Target: AraC-type arabinose-binding/dimerisation domain-containing protein, from Bacteria.

Target sequence: MPVHNWDKLERVALNPVITGKVVQTEKAMVARITCPVGQVNMHTHDFDQITNMLRGKMRWVIEGEGEFIVGPNDVMLMKAGLAHGGEVLEEAEYLDVFVPPRQDFSWYKQKL

Starting nanobody, numbered sequentially: EVQLVESGGGVVQPGGSLRLSCAASGFAFRYYIMYWYRQAAGIERELIASITMFGTTQYVDSVKGRFTISRDNSENTMYLQMNSLRAEDTGLYYCARPEDTGNNFVLPNGDYDDYWGQGTLVTVSS

Predicted structure:
């Protein structure tokens, strides 16, 4: 089925706190995530990540690029290997695109 | 190895003040949200304050206005300034750091297998 609807997709666990909805091909994953107020610790990973903000507000650090305040309609590009993290200032909703698809979500690890 | 060492506890009278310190090592302290918890005898540990990597603070209502959490990233040290102490503030005070999660998200209210120090005892005698 090539056509999906975000409202109809099942929520899956991304970690013990955060759920989201996921679609993917062999080469890319899109996750729709709701993230409460809190912190995302600085981290790196070996996939590209593109974050499309839908609502909320975050203060974000991207290694070598500086610090940013992001809100609705902002798009962040985080190449593989760049450390990034920050603070979710208002409950946020966003689309993350991962290239290639990541396999480290709690939901995915539990199914394997 | 992650290590957290609390200090500055002691015996004070009601209305007194203490300043607690938490010396951190073994991790990039500046990038972590940090917590203060306390534990009175016979009670589970209670989160009382948190401070994000950018210095945004949160407090439980029972300490708001009396306690101030702060951090010095150059010294890898977090502090808790406790003023207007009350008998009910008596307990063992711990600093804590969240464990890493899959997408590295941590809540300001702390509830995940955190790394803890040994604690420092605060006694407010009336």
């Amino acid at each position: 089925m090539p056509v999906h609807n975000w409202d109809k997709l099942e929520r899956v666990a991304l970690n013990p706190v955060i759920t989201g909805k996921v679609v993917q091909t062999e080469k890319a994953m899109v996750a729709r995530i709701t993230c409460p107020v809190g912190q995302v610790n600085m981290h790196t990973h070996d996939f590209d990540q593109i974050t499309n903000m839908l609502r909320g507000k975050m203060r974000w650090v991207i290694e070598g690029e500086g610090e940013f305040i992001v809100g609705p309609n902002d798009v962040m590009l985080m190449k593989a290997g760049l450390a990034h993290g920050g603070e979710v200032l208002e409950e946020a909703e966003y689309l993350d695109v991962f290239v290639p698809p990541r396999q480290d979500f709690s939901w995915y690890k539990q199914k394997l | 190895e992650v290590q957290l060492v609390e200090s500055g506890g002691g015996v004070v009278q009601p209305g007194g003040s203490l300043r607690l310190s938490c010396a951190a090592s073994g991790f990039a302290f500046r990038y972590y949200i940090m917590y203060w918890y306390r534990q009175a005898a016979g009670i589970e540990r209670e989160l009382i304050a948190s401070i994000t990597m950018f210095g945004t603070t949160q407090y439980v209502d029972s300490v708001k206005g009396r306690f101030t959490i702060s951090r010095d990233n150059s010294e890898n040290t977090m502090y808790l300034q406790m003023n207007s102490l009350r008998a009910e503030d008596t307990g063992l005070y711990y600093c804590a750091r969240p464990e890493d999660t899959g997408n590295n998200f941590v809540l300001p209210n702390g509830d995940y297998d955190d790394y803890w120090g040994q604690g420092t005892l605060v006694t407010v005698s009336s």

All structures and binding effects are computed, not measured, and may be mistaken.

## Candidate 1

The binder with Thr52Ser+Phe105Tyr+Tyr112Ile is predicted to roughly match the starting design, which remains the incumbent. In CDR2, Ser52 retains a hydroxyl and the hydrogen bond to target Glu87. In CDR3, Tyr105 trades contacts with target Val17, Cys35, Pro36 and Gly38 for Ile18, while Ile112 loses touch with target Pro16 and Val17. The contacts do not explain why these losses are tolerated.

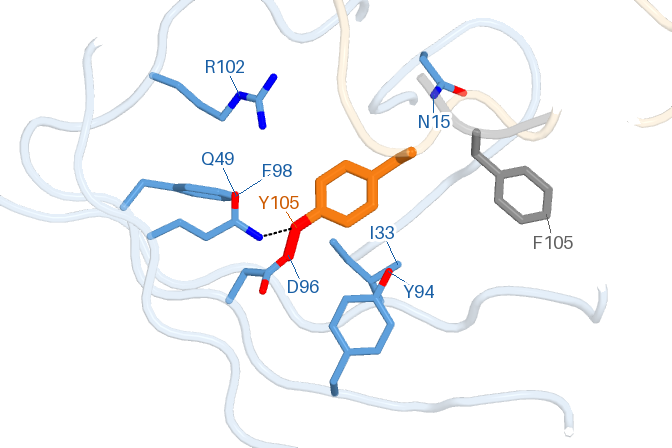
Phe105Tyr, with the old side chain gray, the new one orange and target residues, including Asn15, Ile33 and Tyr94, blue. In every panel, a dashed line is a polar contact in that particular model; some don't hold up in repeat predictions, and the text doesn't count them.

## Candidate 2

Under Tyr32Arg+Asn104Asp, the modelled interface becomes neither clearly stronger nor weaker, and the incumbent stays. CDR1 residue 32 only grazes the target in either form. Binder residue 104 exchanges a backbone hydrogen bond with target Asn41 for a hydrogen bond to target His43, plausibly an even trade.

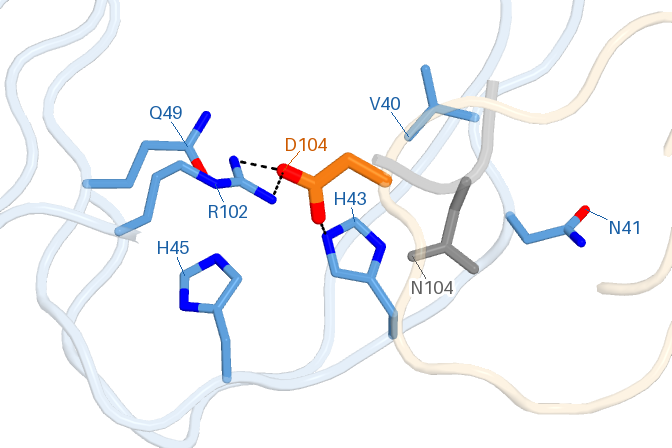
Asn104Asp beside target residues including Val40, Asn41 and His43.

## Candidate 3

Relative to the incumbent, Phe54His+Val106Gln is predicted to disfavor complex formation. Binder Phe54 lies against target Arg59, Val61, Glu67, Gly86 and Glu87, and binder Val106 pairs its backbone with target Gln39. The variant cannot be placed reliably, so its contacts are unknown. The smaller, more polar histidine may cover that patch less well.

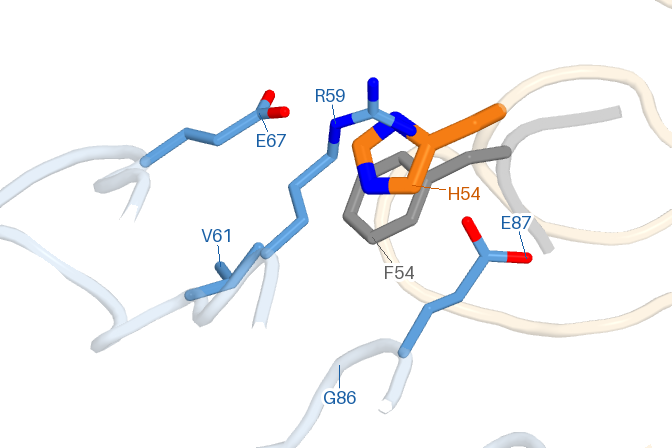
Phe54His with target Arg59, Val61, Glu67, Gly86 and Glu87.

## Candidate 4

The computed effect of Tyr32His+Val106Ile on binding is favorable, and this candidate becomes the incumbent. His32 only brushes target Gln39 and Asn41, and Ile106 keeps the backbone bond with Gln39. Elsewhere, binder Asn104 gains a hydrogen bond to target His43, while binder Ile33 bonds to target Asn41 and no longer to Gln39. The loops may settle differently, but neither mutation can be credited alone.

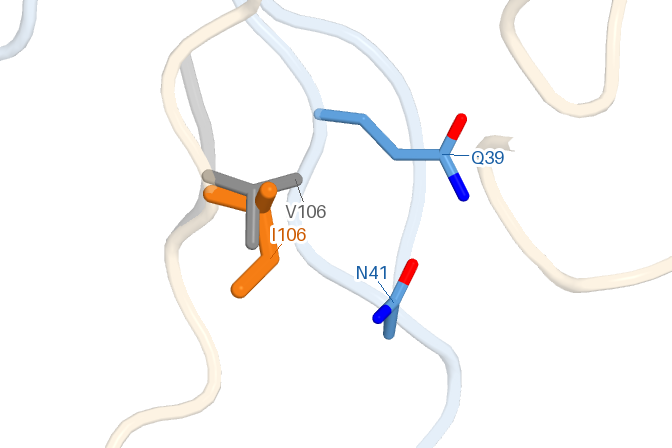
Val106Ile beside target Gln39 and Asn41.

## Candidate 5

Ile33His+Met53Asn+Pro98Thr is likely a large setback for predicted binding. In the incumbent, Ile33 and Met53 both rest against target Gln39, Met53 also reaches target Gly86, and Pro98 skims target Asn41. No dependable bound arrangement emerges for the variant. Polar replacements may remove useful nonpolar packing, and losing proline may loosen the base of CDR3.

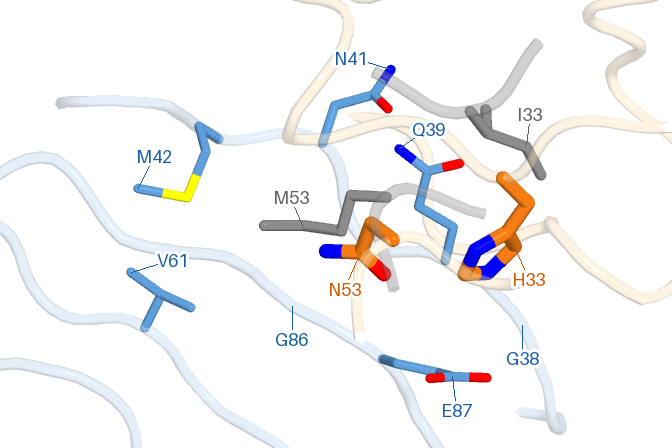
Ile33His+Met53Asn among target residues including Gln39, Asn41 and Gly86.

## Candidate 6

For Tyr31Val+Ile106Tyr, the prediction is essentially no change in binding, and neither mutation is kept. Val31 preserves the backbone bond to target Gln39 and contact with target Met42. Tyr106 adds packing against target Asn41, and binder Pro108 reaches target Val37. These gains may be offset by lost packing against target Gly86 and Glu87 and a lost hydrogen bond to target His43.

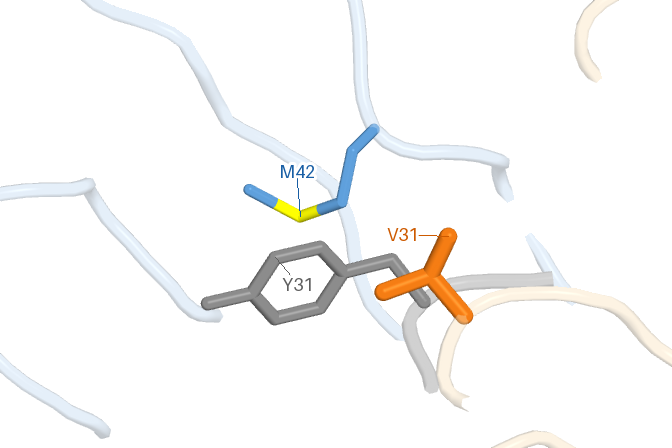
Tyr31Val next to target Met42.

## Candidate 7

The binder with Phe54Glu+Leu107Ala is expected to fall far short of the incumbent, and its placement is uncertain. Glutamate would put a negative charge near target Glu67 and Glu87, while alanine shortens a side chain that contacts target Val17 and Pro36. Both repulsion and lost packing are plausible causes.

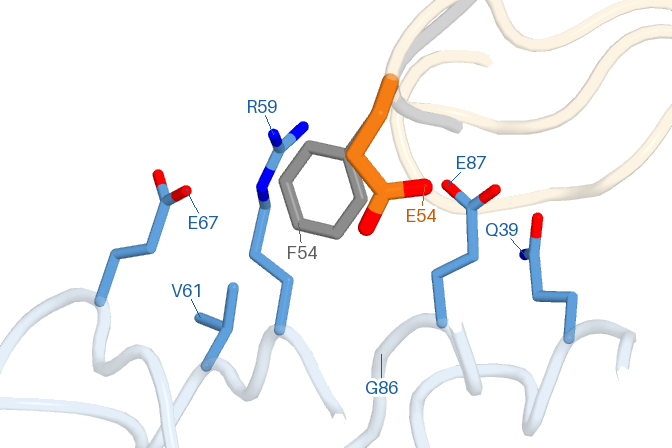
Phe54Glu, overlaid on the earlier design's pose, with target residues including Arg59, Glu67 and Glu87.

## Candidate 8

Under Tyr31Phe+Phe54Thr, the interface is predicted to become much weaker. The variant yields no trustworthy pose. Binder residue 31 bonds to target Gln39 through its backbone and accepts valine in candidate 6, so suspicion falls on Thr54, probably too short to span the surface around target Val61.

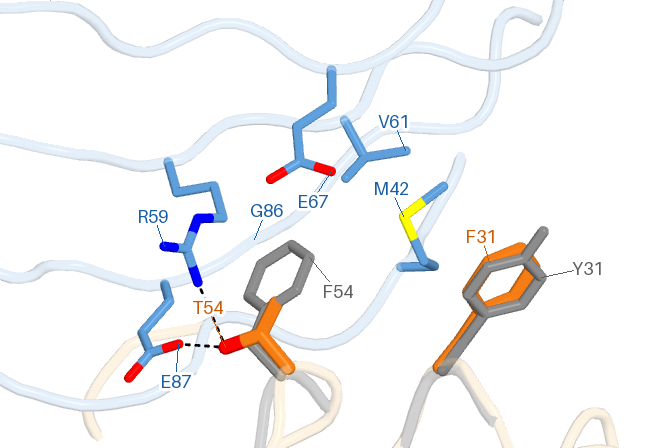
Tyr31Phe+Phe54Thr with target residues including Met42, Val61 and Glu87.

## Candidate 9

Relative to the incumbent, Met53His+Phe105Leu seems to strongly disfavor the modelled complex. The incumbent's Phe105 nestles among target Val17, Ile18, Cys35, Pro36 and residues 38–40. Leucine may underfill this largely nonpolar site, and histidine may fit against target Gln39 less well than flexible methionine. Without a reliable structure, both ideas remain inferences.

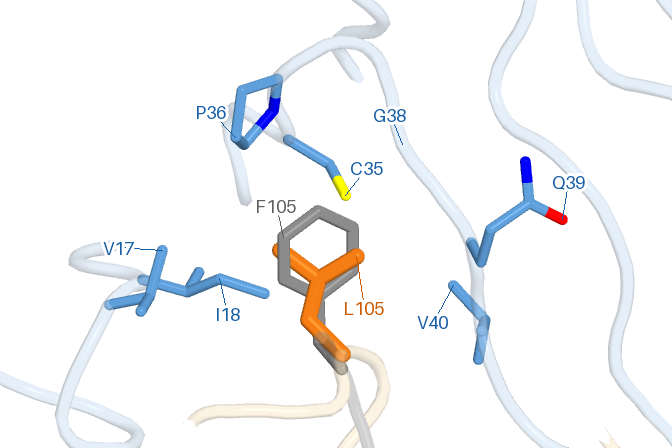
Phe105Leu among target residues including Val17, Ile18, Cys35 and Val40.

## Candidate 10

The predicted effect of Phe54Glu+Phe105Leu on binding is severely detrimental. The binder gives up aromatic rings at two separate patches, around target Val61 and target Val17, and its new contacts cannot be assigned. Both anchors may be weakened, although their shares of the loss are unknown.

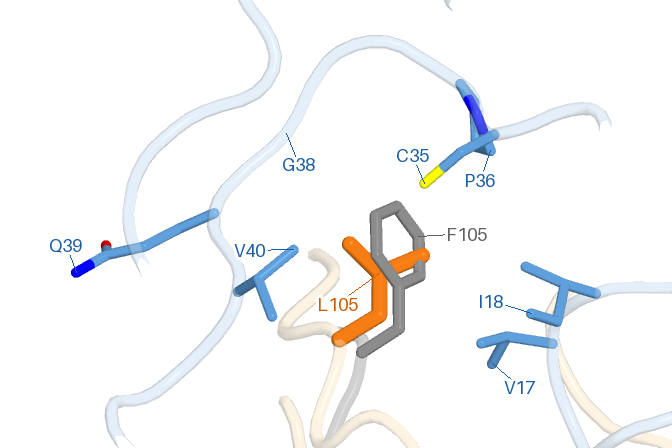
Phe105Leu with target residues including Val17, Pro36 and Gly38.

## Candidate 11

Asn104Leu+Leu107Tyr is likely a wash for computed affinity, so the incumbent stands. Leu104 still touches target His43 but loses the hydrogen bonds to it and to target Asn41. Tyr107 covers target Val17 and Pro36 as leucine does. Both binder positions appear to allow some variety.

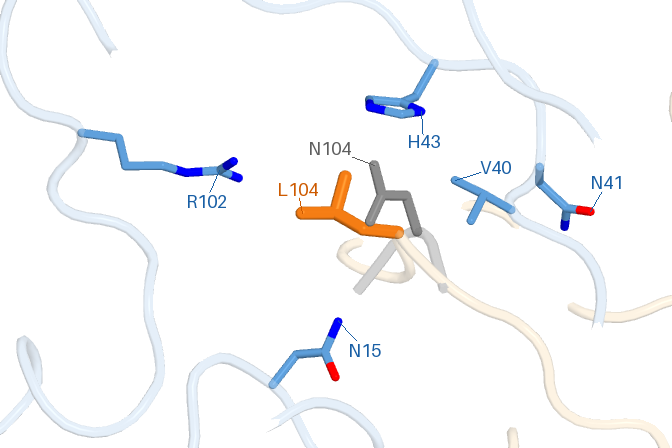
Asn104Leu near target residues including Val40, Asn41 and His43.

## Candidate 12

For Asn104Pro+Ile106Val+Asn109Asp, the expectation is worse binding. Pro104 and Val106 keep their backbone bonds with target Asn41 and Gln39, though proline lacks the hydrogen bond to target His43. Binder residue 109 makes no lasting contact in either form. Binder Phe105 loses packing against target Pro36, Gly38 and Gln39, suggesting that its neighbors influence how its ring sits.

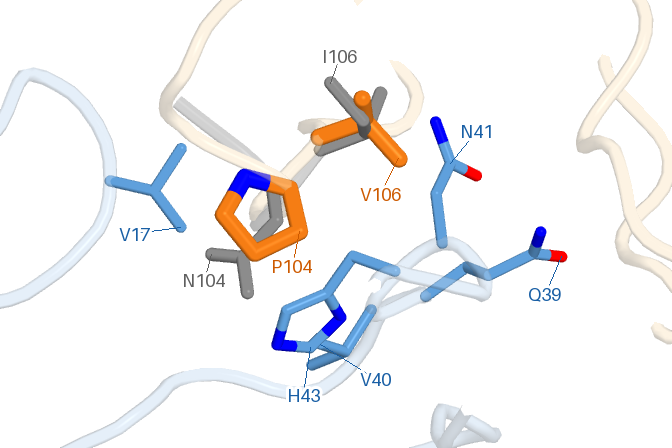
Asn104Pro+Ile106Val alongside target residues including Gln39, Asn41 and His43.

## Candidate 13

The binder with Asn103Phe+Ile106Tyr is predicted to outbind the incumbent by a wide margin and replaces it. Whereas Asn103 touches target Asn15 and Pro16, Phe103 reaches target Leu14, Asn15, Ile18 and Ile33, a mostly hydrophobic group suited to an aromatic ring. Tyr106 adds contact with target Asn41. Binder Gly102 gains a backbone bond to target Arg102, although the hydrogen bond to target His43 disappears. Since Tyr106 also occurs in the neutral candidate 6, Phe103 may matter more, but it is not tested alone.

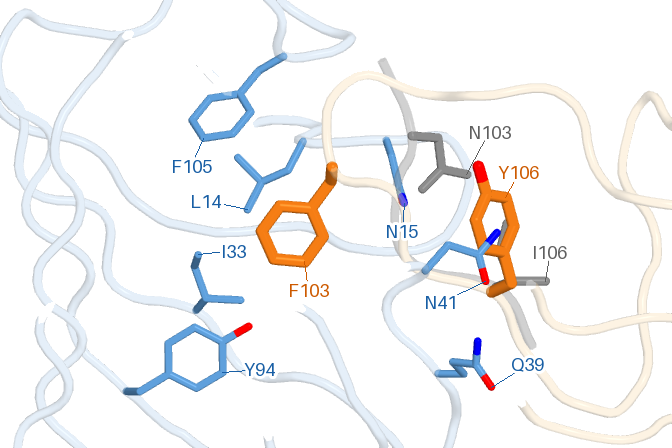
Asn103Phe+Ile106Tyr, with the old binder overlaid on the new pose, near target residues including Leu14, Asn15, Ile33 and Asn41.

## Candidate 14

Relative to the new incumbent, Phe103Gly+Phe105Ile+Tyr106Val is computed to disfavor complex formation. Gly103 has no side chain to offer the patch around target Leu14, and Val106 loses contact with target Asn41, while Ile105 keeps much of the former ring's packing. Backbone bonds to target Asn41 and Arg102 also vanish, so the loss probably has several sources.

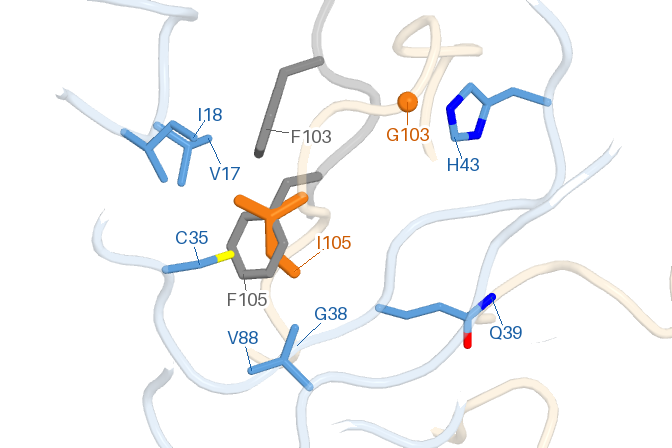
Phe103Gly+Phe105Ile with target residues including Val17, Ile18, His43 and Val88.

## Candidate 15

The modelled effect of Asn104Pro+Asp111Asn+Asp114Asn on binding is favorable, and all three mutations carry forward. Pro104 lies against target Val40 and His43 and keeps the backbone bond with target Asn41. Binder Phe103 gains a backbone bond to target Asn15, while binder Tyr112 leaves target Val17. Binder residues 111 and 114 form no persistent contacts before or after. Loop stiffening or reduced negative charge may help, but candidate 12 shows that Pro104 does not ensure a gain.

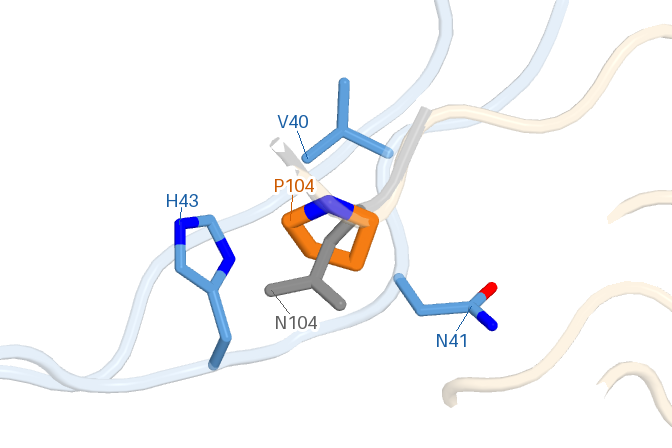
Asn104Pro beside target Val40, Asn41 and His43.

## Candidate 16

Glu99Gly+Tyr106Val is likely a major setback for predicted affinity. Val106 packs against target Gln39 instead of Asn41. Binder His32 also leaves Asn41, binder Ile33 switches its backbone bond to Gln39, and the bond to target Arg102 is lost. Binder residue 99 has no stable target contact in either form, but glycine could make CDR3 too flexible.

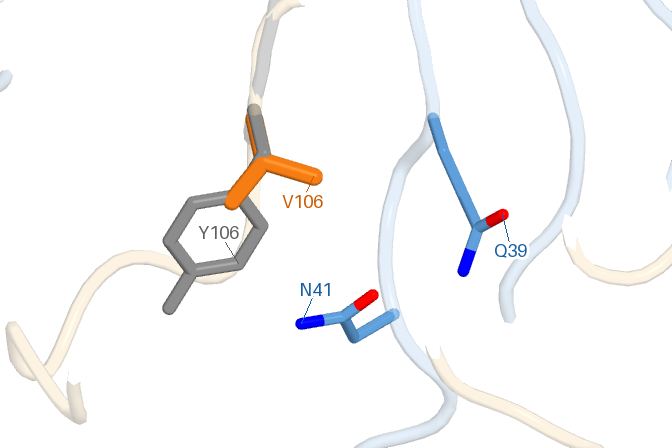
Tyr106Val beside target Gln39 and Asn41.

## Final design and target preferences

Candidate 15 is the best design overall, with far better predicted binding than the start. It carries Tyr32His+Asn103Phe+Asn104Pro+Val106Tyr+Asp111Asn+Asp114Asn.

Final sequence: EVQLVESGGGVVQPGGSLRLSCAASGFAFRYHIMYWYRQAAGIERELIASITMFGTTQYVDSVKGRFTISRDNSENTMYLQMNSLRAEDTGLYYCARPEDTGFPFYLPNGNYDNYWGQGTLVTVSS

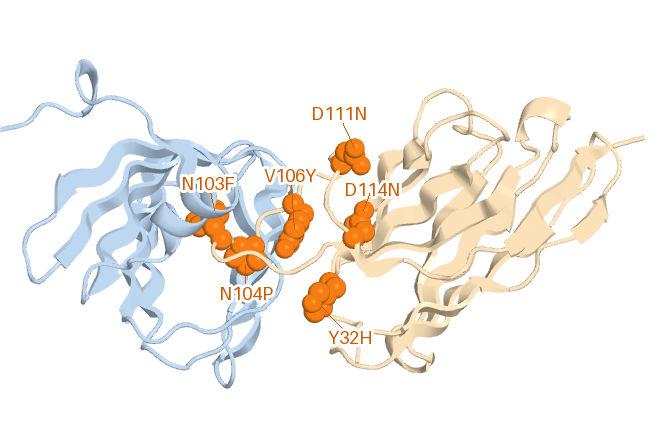
The final complex, with the target pale blue, the binder pale orange and side chains that differ from the start as orange spheres.

The predictions favor a binder that holds target Gln39 and Asn41 through backbone hydrogen bonds from positions 31, 33, 53, 104 and 106, with hydroxyl side chains at 52 and 56 facing target Glu87. Around this network they favor three phenylalanines: Phe54 near target Val61, Phe103 against target Ile18 and Ile33, and Phe105 among target Val17, Cys35 and Val40. Nonpolar residues at binder positions 33 and 53 appear suitable, as do Pro104 and Tyr106 alongside Phe103.

The predictions disfavor combinations that put smaller polar or acidic residues at binder position 54, put polar residues at 53, replace Phe105 with an aliphatic side chain or return 106 to valine. Because every candidate combines mutations, each of these preferences remains an inference.